Editing a minibinder against a virion structural protein

The target is a virion structural protein from Pseudomonadota.

Target sequence: MTTFNYPSTAATATRLLKRFGAPAELIRADGPPVYNPETGTTEPAETTVQTTAAVFDFDQKYIDGTLVLQGDKQAFCAPGQRVEQGNKLNYKDDTGSMRVAQVVAVKPIAPAGTPVLYVAQIRG

Starting binder: DDEKAELEKLAAIIRDALKKKKKSFTVEFNGKTVEFSEDDVGFEDLVEVIEQFEDASSDEELDALLAILLLVYYIYLKKKQ

Predicted complex (target, then binder):
């Protein structure tokens, strides 16, 4: 039986992101708990990790006003950092400015458990 | 769904063009015209992705190739803007 070449597939995605993507920060609420005197509660600290992302507008035909809103973007993220709904992504926008968006949905692309890409819908 | 089917059609058109050894070809996808050229950065990555479709035997493997193809599509589309 011919087996699918998972390392080649992952390498292709990595090369494309390195070549055409930009450095980005993935922000997670998974740090050590800290007391917040403004709220009186203990909350997980935010952590920041470096990743690479290529960010594009959705094609207009996918904007339905409910699941995909005008202004949502599609972020193709490197496999080395797991991306989950509820994270934030600090990315370079079309003007060259850094912008923080919410990760509202993620499709992990990980055939046979080998991560190749995270395809994220971002908003904000 | 519709996106997966459209991406599979895109893959088939590109594969046919590559078998015919075309150096440059255009494809309509999502109502837009996209040009793929041997001289573009990333063309060899496109070729590698298209060649891997022959080895895909599961939905998971196909989904991985289609996700990469979609990434290549957006890269080429942005090049035109």
């Amino acid at each position: 039986m011919t087996t699918f070449n998972y390392p080649s597939t992952a390498a292709t995605a990595t090369r494309l992101l390195k070549r055409f993507g930009a450095p980005a920060e993935l922000i997670r609420a998974d740090g050590p708990p800290v007391y917040n005197p403004e709220t009186g509660t203990t909350e997980p600290a935010e952590t920041t990790v470096q990743t690479t992302a290529a960010v594009f507008d959705f094609d207009q035909k996918y904007i339905d006003g409910t699941l995909v809103l005008q202004g949502d973007k599609q972020a193709f993220c490197a496999p080395g950092q797991r991306v989950e709904q509820g994270n934030k992504l600090n990315y370079k926008d079309d003007t060259g400015s850094m912008r923080v968006a919410q990760v509202v949905a993620v499709k992990p692309i990980a055939p046979a458990g080998t991560p190749v890409l995270y395809v994220a819908q971002i908003r904000g | 769904d519709d996106e997966k089917a459209e991406l599979e059609k895109l893959a088939a058109i590109i594969r046919d063009a590559l078998k015919k050894k075309k150096k440059s070809f255009t494809v309509e996808f999502n109502g837009k015209t996209v040009e793929f050229s041997e001289d573009d950065v990333g063309f060899e990555d496109l070729v590698e992705v298209i060649e891997q479709f022959e080895d895909a035997s599961s939905d998971e493997e196909l989904d991985a190739l289609l996700a990469i193809l979609l990434l290549v599509y957006y890269i080429y589309l942005k090049k035109k803007q």

All structures and outcomes here are computed predictions, not measurements, and real binding may differ.

1. The first candidate makes the edit D63Q in the binder's third helix, where the aspartate just grazes target K107. True or false: it would outperform the starting design. Prediction: false, the two would tie. Glutamine brushes target K107 and I109, probably too lightly to matter. The starting design remains the current lead.

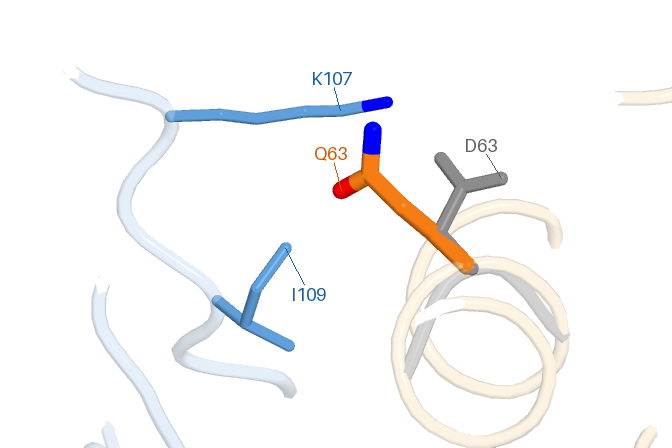
D63Q beside target K107 and I109, with the old side chain in gray, the new one in orange and target residues in blue. Dashes in these pictures mark polar contacts in a single prediction; the text follows the consensus of the predictions, so the two can differ.

2. Binder E61 rests against target F4 and Y6, hydrogen bonding to the latter, while binder Y74 lies on target F56 and F76 and hydrogen bonds to Q74. E61M with Y74F: keep or toss? Prediction: either, as binding looks unaffected. Both replacements keep their aromatic neighbours and give up the hydrogen bonds, suggesting that packing is enough here. The current lead stays.

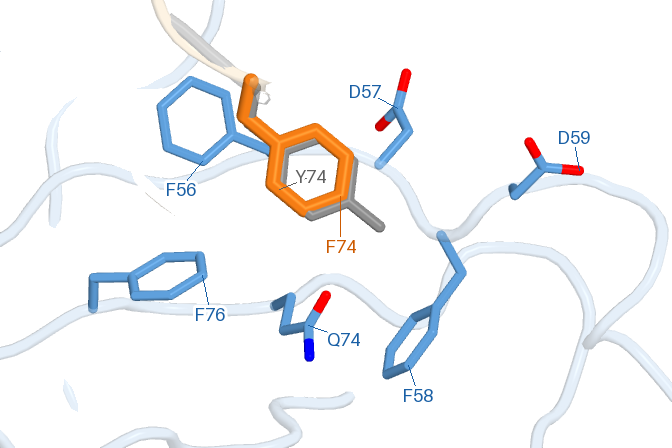
Y74F with target F56, D59, Q74 and F76.

3. Binder K79, near the end of helix 3, has no lasting contact with the target. Is K79M likely to make the binder stickier? Prediction: yes, likely stickier. Methionine makes no lasting contact either, and binder K32 and E44 lose their salt bridges, so the contacts do not explain the gain. K79M joins the current lead.

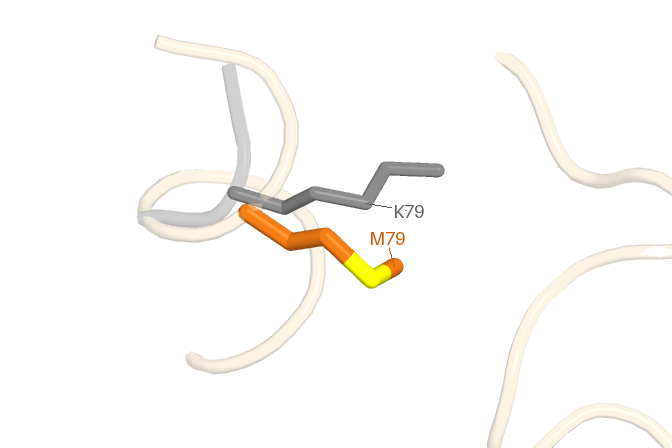
K79M, with no target residue near enough to draw.

4. Binder V41 sits in a loop against target R19 and F20. In helix 2, D45 touches target L16 and forms a salt bridge with R15. How would you characterise the outcome of V41W with D45V? Prediction: impaired binding. Tryptophan adds a contact with target L16, while valine keeps L16 but loses R15. Bulk in the loop or a β-branched residue in the helix could be responsible, perhaps alongside the missing charge pair. Neither edit is kept.

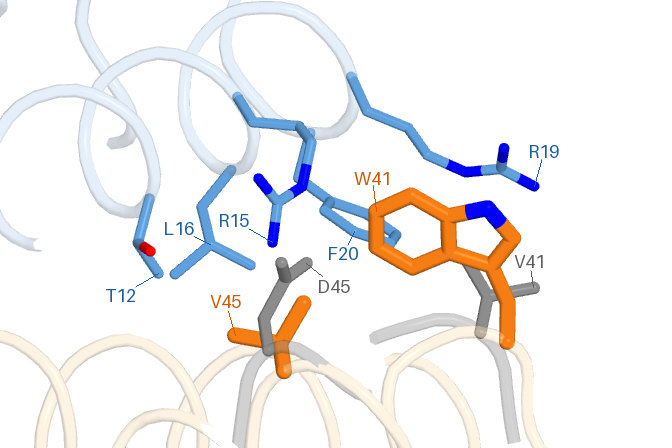
V41W and D45V with target R15, L16, R19 and F20.

5. Binder D45 meets target R15 and L16. In helix 3, E60 and A64 both touch target P111, and E60 hydrogen bonds to the A112 backbone. Does combining D45L, E60R and A64L help or hurt? Prediction: neither. L64 extends to target F4, Y6, T9, I109 and V116, R60 bonds to the P111 backbone, and L45 trades its salt bridge for packing. Gains and losses may cancel, and the current lead stands.

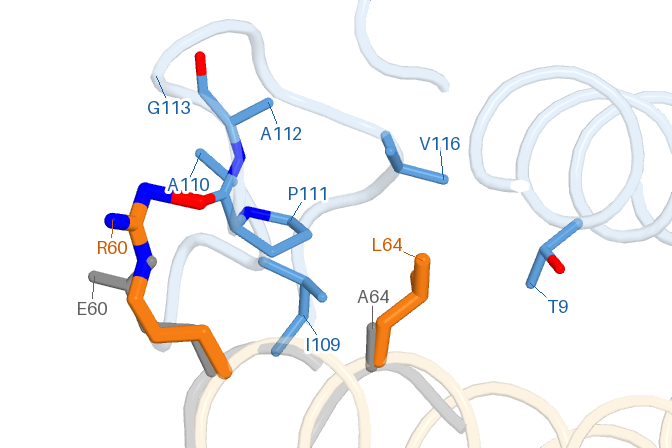
A64L and E60R with target T9, I109, P111, A112 and V116.

6. Binder L71, in helix 3, nestles among target L16, L17, F56 and F76, while binder V41 touches target R19 and F20. What is your best estimate: does V41P with L71F strengthen, weaken or preserve binding? Prediction: it strengthens binding. Phenylalanine keeps leucine's partners and also reaches target A54 and L117, while proline retains F20. The larger ring plausibly fills this hydrophobic pocket better, though the proline may contribute too. Both edits enter the current lead.

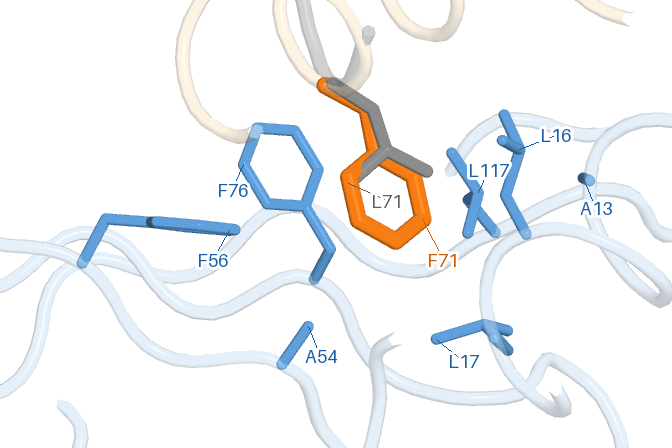
L71F among target L16, L17, A54, F56, F76 and L117.

7. Binder F71 now occupies that pocket, I68 lies against target T9, A13 and V116, and binder E54 has no regular partner. True or false: a candidate with E54L, I68M and F71Y would outperform the current lead. Prediction: false, it would underperform by a wide margin. The binder cannot be placed reliably on the target, so its new contacts are unknown. Burying a tyrosine hydroxyl among nonpolar groups is one possible cause, but the other edits cannot be cleared. All are dropped.

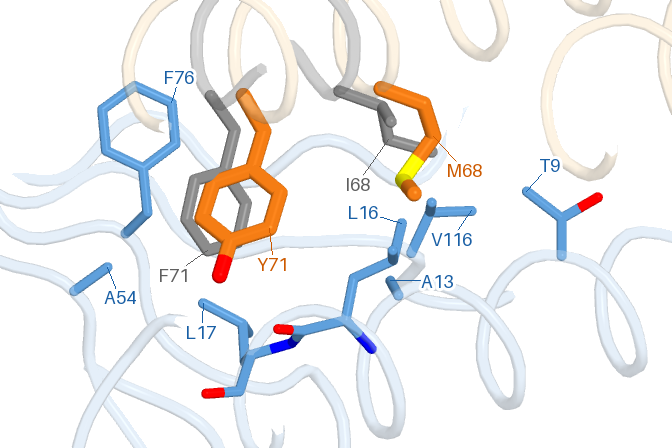
F71Y and I68M with target T9, A13, L16, L17, F76 and V116.

8. Along helix 3, L70 touches target F76, and Y74 spans target F56, F58, Q74 and F76 while bonding to the D59 backbone. Binder K78 leans on target F56 and pairs with D94. L70K, Y74L and K78R: keep or toss? Prediction: keep, as binding improves. K70 hydrogen bonds to target Q74 and R78 to the target V55 backbone, while the trio still covers F56 and F76. Long side chains that pack with their stems and bond with their tips may suit this patch, though no single edit can be credited. All three join the current lead.

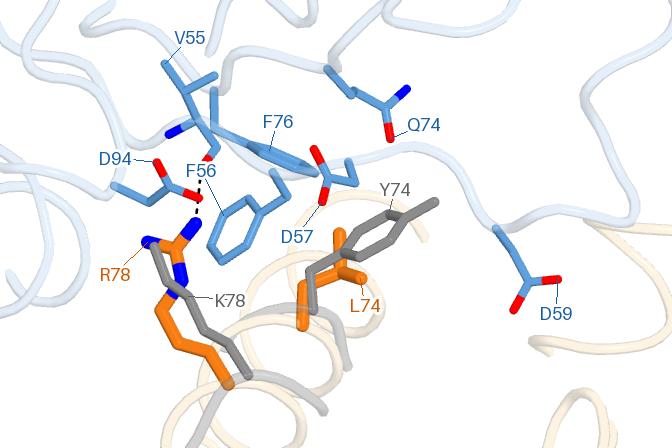
Y74L and K78R with target V55, F56, D59, Q74, F76 and D94.

9. Binder D55 hydrogen bonds to target T2 and touches T3 and F4. Binder F71 fills the pocket, and R78 holds target V55 and F56. Are D55Q, F71L and R78A together likely to make the binder stickier? Prediction: no, likely less sticky. Q55 loses the bond to target T2, L71 no longer reaches A54, and A78 falls out of steady contact. Any of these losses could matter, and the current lead stays.

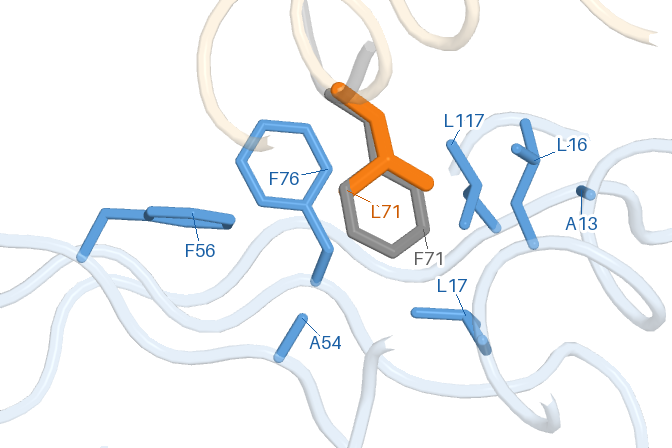
F71L among target L16, L17, A54, F56 and F76.

10. Binder E48 hydrogen bonds to target T12 and pairs with R15. In helix 3, D63 now forms a salt bridge with target K107, and L65 touches target F4. How would you characterise E48D, D63Y and L65P together? Prediction: unchanged binding. D48 keeps R15 but loses T12, Y63 lies against target K107 and I109, and P65 still meets F4. Proline usually strains a helix, but any cost seems small or offset here. None is carried forward.

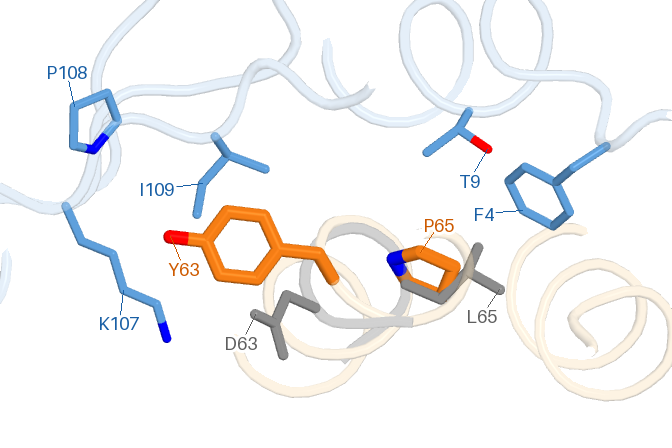
D63Y and L65P with target F4, T9, K107 and I109.

11. Binder D45 and E48 both engage target T12 and R15, with D45 also touching L16, and binder I68 covers target T9, A13 and V116. Do D45E, E48D and I68L help or hurt? Prediction: neither. Both acids still pair with R15, and L68 exchanges target T9 for L117. Retaining charge and hydrophobic bulk probably accounts for the tie. The current lead is unchanged.

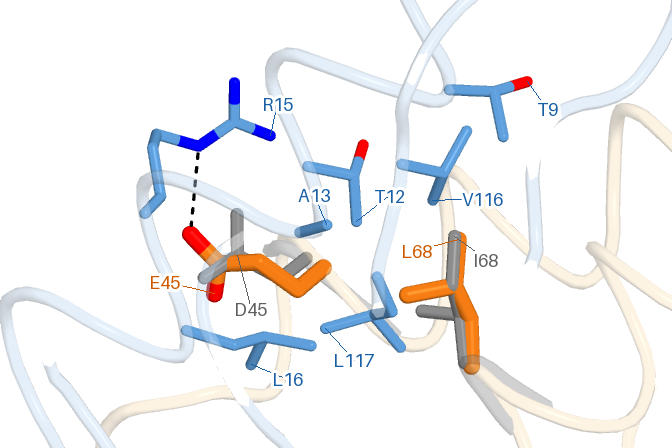
I68L and D45E with target T9, A13, R15, L16, V116 and L117.

12. Binder T26, in the first strand, has no persistent target contact, whereas D45 meets target T12, R15 and L16. Would you estimate that T26S with D45E strengthens, weakens or preserves binding? Prediction: it preserves binding. Serine stays out of the interface and glutamate repeats aspartate's contacts, so the target presumably sees little difference. Neither edit is adopted.

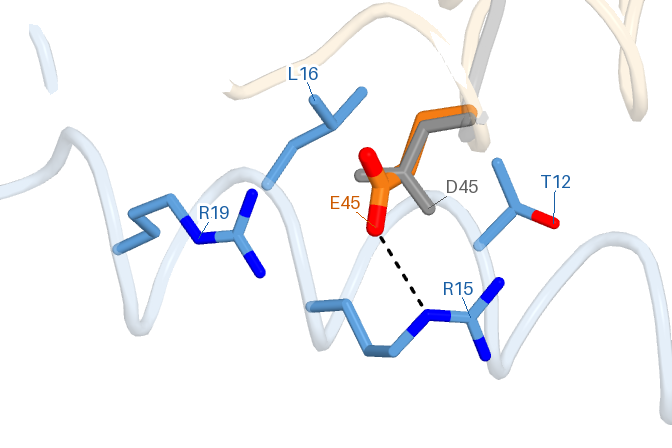
D45E with target T12, R15, L16 and R19.

13. Binder D45 and D63 pair with target R15 and K107 respectively, and binder L65 rests on target F4. True or false: D45E, D63Y and L65P together would beat the current lead. Prediction: false, they would tie. E45 keeps its salt bridge, Y63 lies against target K107 and I109, and P65 touches target F4 and T9. The added packing may balance the lost K107 salt bridge and binder E61's lost bond to target Y6. The current lead holds.

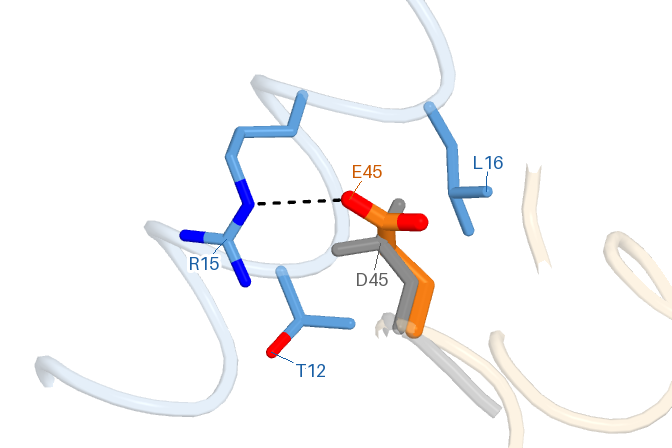
D45E beside target T12, R15 and L16.

14. Binder P41 touches target R19 and F20, D63 pairs with target K107, and L74 sits on target F56 and F76. P41A, D63E and L74Y: keep or toss? Prediction: either, with binding unaffected. A41 and E63 preserve the old contacts, while Y74 gives up F76 but hydrogen bonds to target Q74 and the D59 backbone. This suggests that neither proline at 41 nor leucine at 74 is essential. The current lead stays as it is.

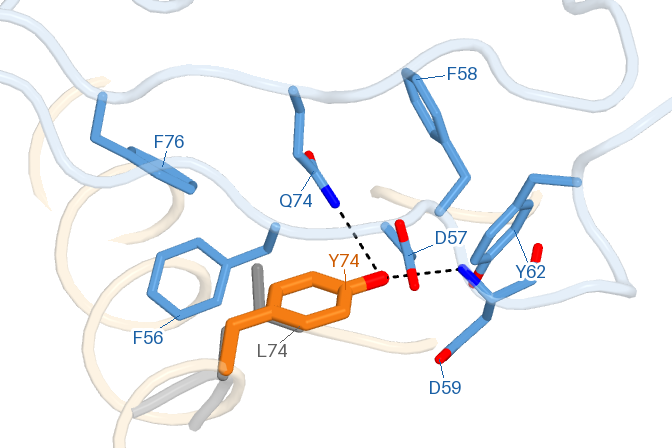
L74Y with target F56, D59, Y62, Q74 and F76.

15. Binder D55 lies along target T2, T3 and F4. Binder F71 contacts target L16, L17, A54, F56 and F76, and its neighbour V72 also touches L16. Are D55N, F71Q and V72L likely to make the binder stickier? Prediction: no, likely less sticky. N55 keeps the T2 hydrogen bond but loses F4, L72 keeps L16, and Q71 retains only L16 and F76. A polar amide in the hydrophobic pocket is the likeliest problem, although it is not tested alone. The edits are discarded.

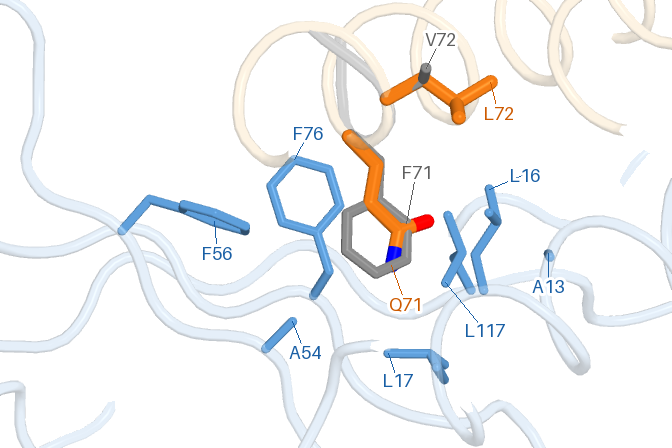
F71Q and V72L among target L16, L17, A54, F56 and F76.

16. Binder E60 touches target P111 and bonds to the A112 backbone. Binder K70 bonds to target Q74 while lying on F76, next to binder F71 in the pocket. How would you characterise E60K, K70E and F71G together? Prediction: impaired binding. K60 keeps only P111, E70 merely skims Q74 and F76, and G71 hardly reaches target F56 and F76. Glycine probably leaves the pocket empty and may loosen the helix, with the lost hydrogen bonds possibly adding to the cost. The current lead remains.

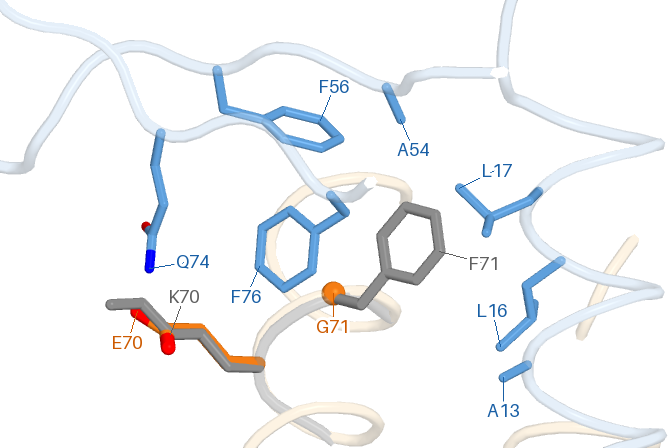
F71G and K70E with target L16, L17, F56, Q74 and F76.

17. Binder K70 lays its stem on target F76 and hydrogen bonds to Q74. Does K70Y alone help or hurt? Prediction: neither. Tyrosine makes only glancing contact with target Y62, Q74 and F76, so the lysine's hydrogen bond appears dispensable. The current lead keeps K70.

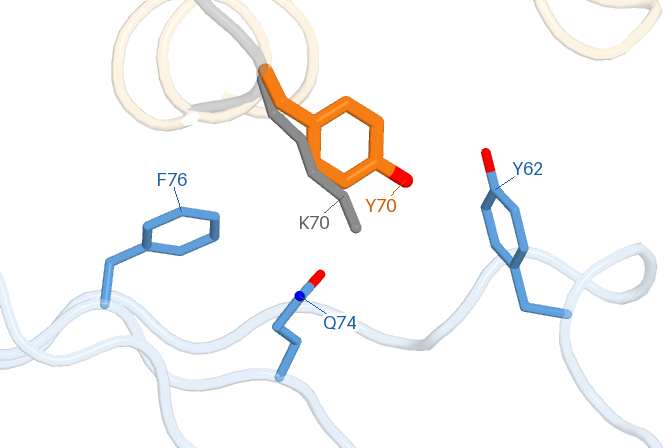
K70Y with target Y62, Q74 and F76.

18. Binder D45 sits against target T12 and L16 and forms a salt bridge with R15. By your best estimate, does D45E alone strengthen, weaken or preserve binding? Prediction: it preserves binding. Glutamate makes the same contacts, suggesting that the site has room for an extra methylene but gains nothing from it. D45 stays.

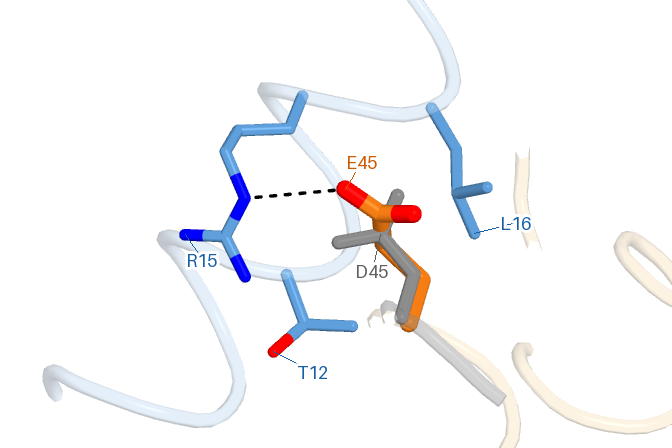
D45E next to target T12, R15 and L16.

The best design overall is candidate 8, which carries V41P, L70K, L71F, Y74L, K78R and K79M. It is predicted to bind far better than the starting design, and its interface is modelled with confidence.

Final binder: DDEKAELEKLAAIIRDALKKKKKSFTVEFNGKTVEFSEDDPGFEDLVEVIEQFEDASSDEELDALLAILKFVYLIYLRMKQ

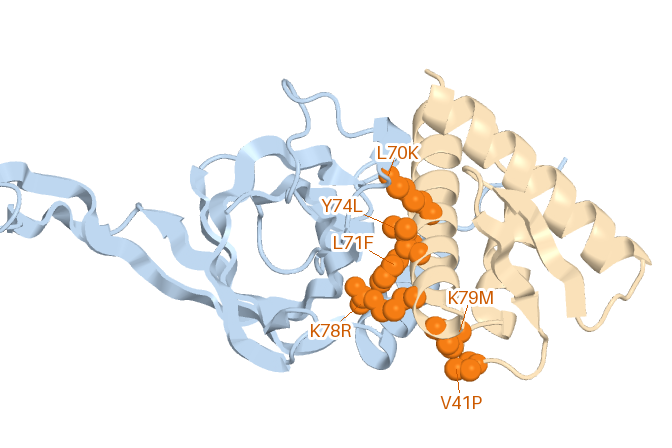
The whole final complex, with the target in pale blue, the binder in pale orange and side chains that differ from the start as orange spheres.

So what does this target want from a binder? The predictions favour a helix with a hydrophobic face, centred on a phenylalanine at position 71 that fills the pocket formed by target L16, L17, A54, F56 and F76. Beside it, binder position 68 accepts isoleucine or leucine, and 74 accepts leucine or an aromatic ring against target F56. Arginine at 78, reaching the target V55 backbone, belongs to a favoured combination, while 70 takes lysine or tyrosine. Methionine at 79 is favoured on its own, for reasons the contacts do not reveal.

The polar surroundings look more forgiving. Either acid at binder positions 45 and 48 can pair with target R15, position 63 tolerates varied side chains near target K107, and proline or alanine serves at 41 against target F20. Extra contacts alone, such as those from leucine at 64, do not guarantee a predicted gain.

The predictions argue against pairing tryptophan at 41 with valine at 45, and most consistently against making position 71 smaller or more polar. Every candidate that replaces its phenylalanine, whether with tyrosine, leucine, glutamine or glycine, is predicted to bind less well, though each carries other edits too.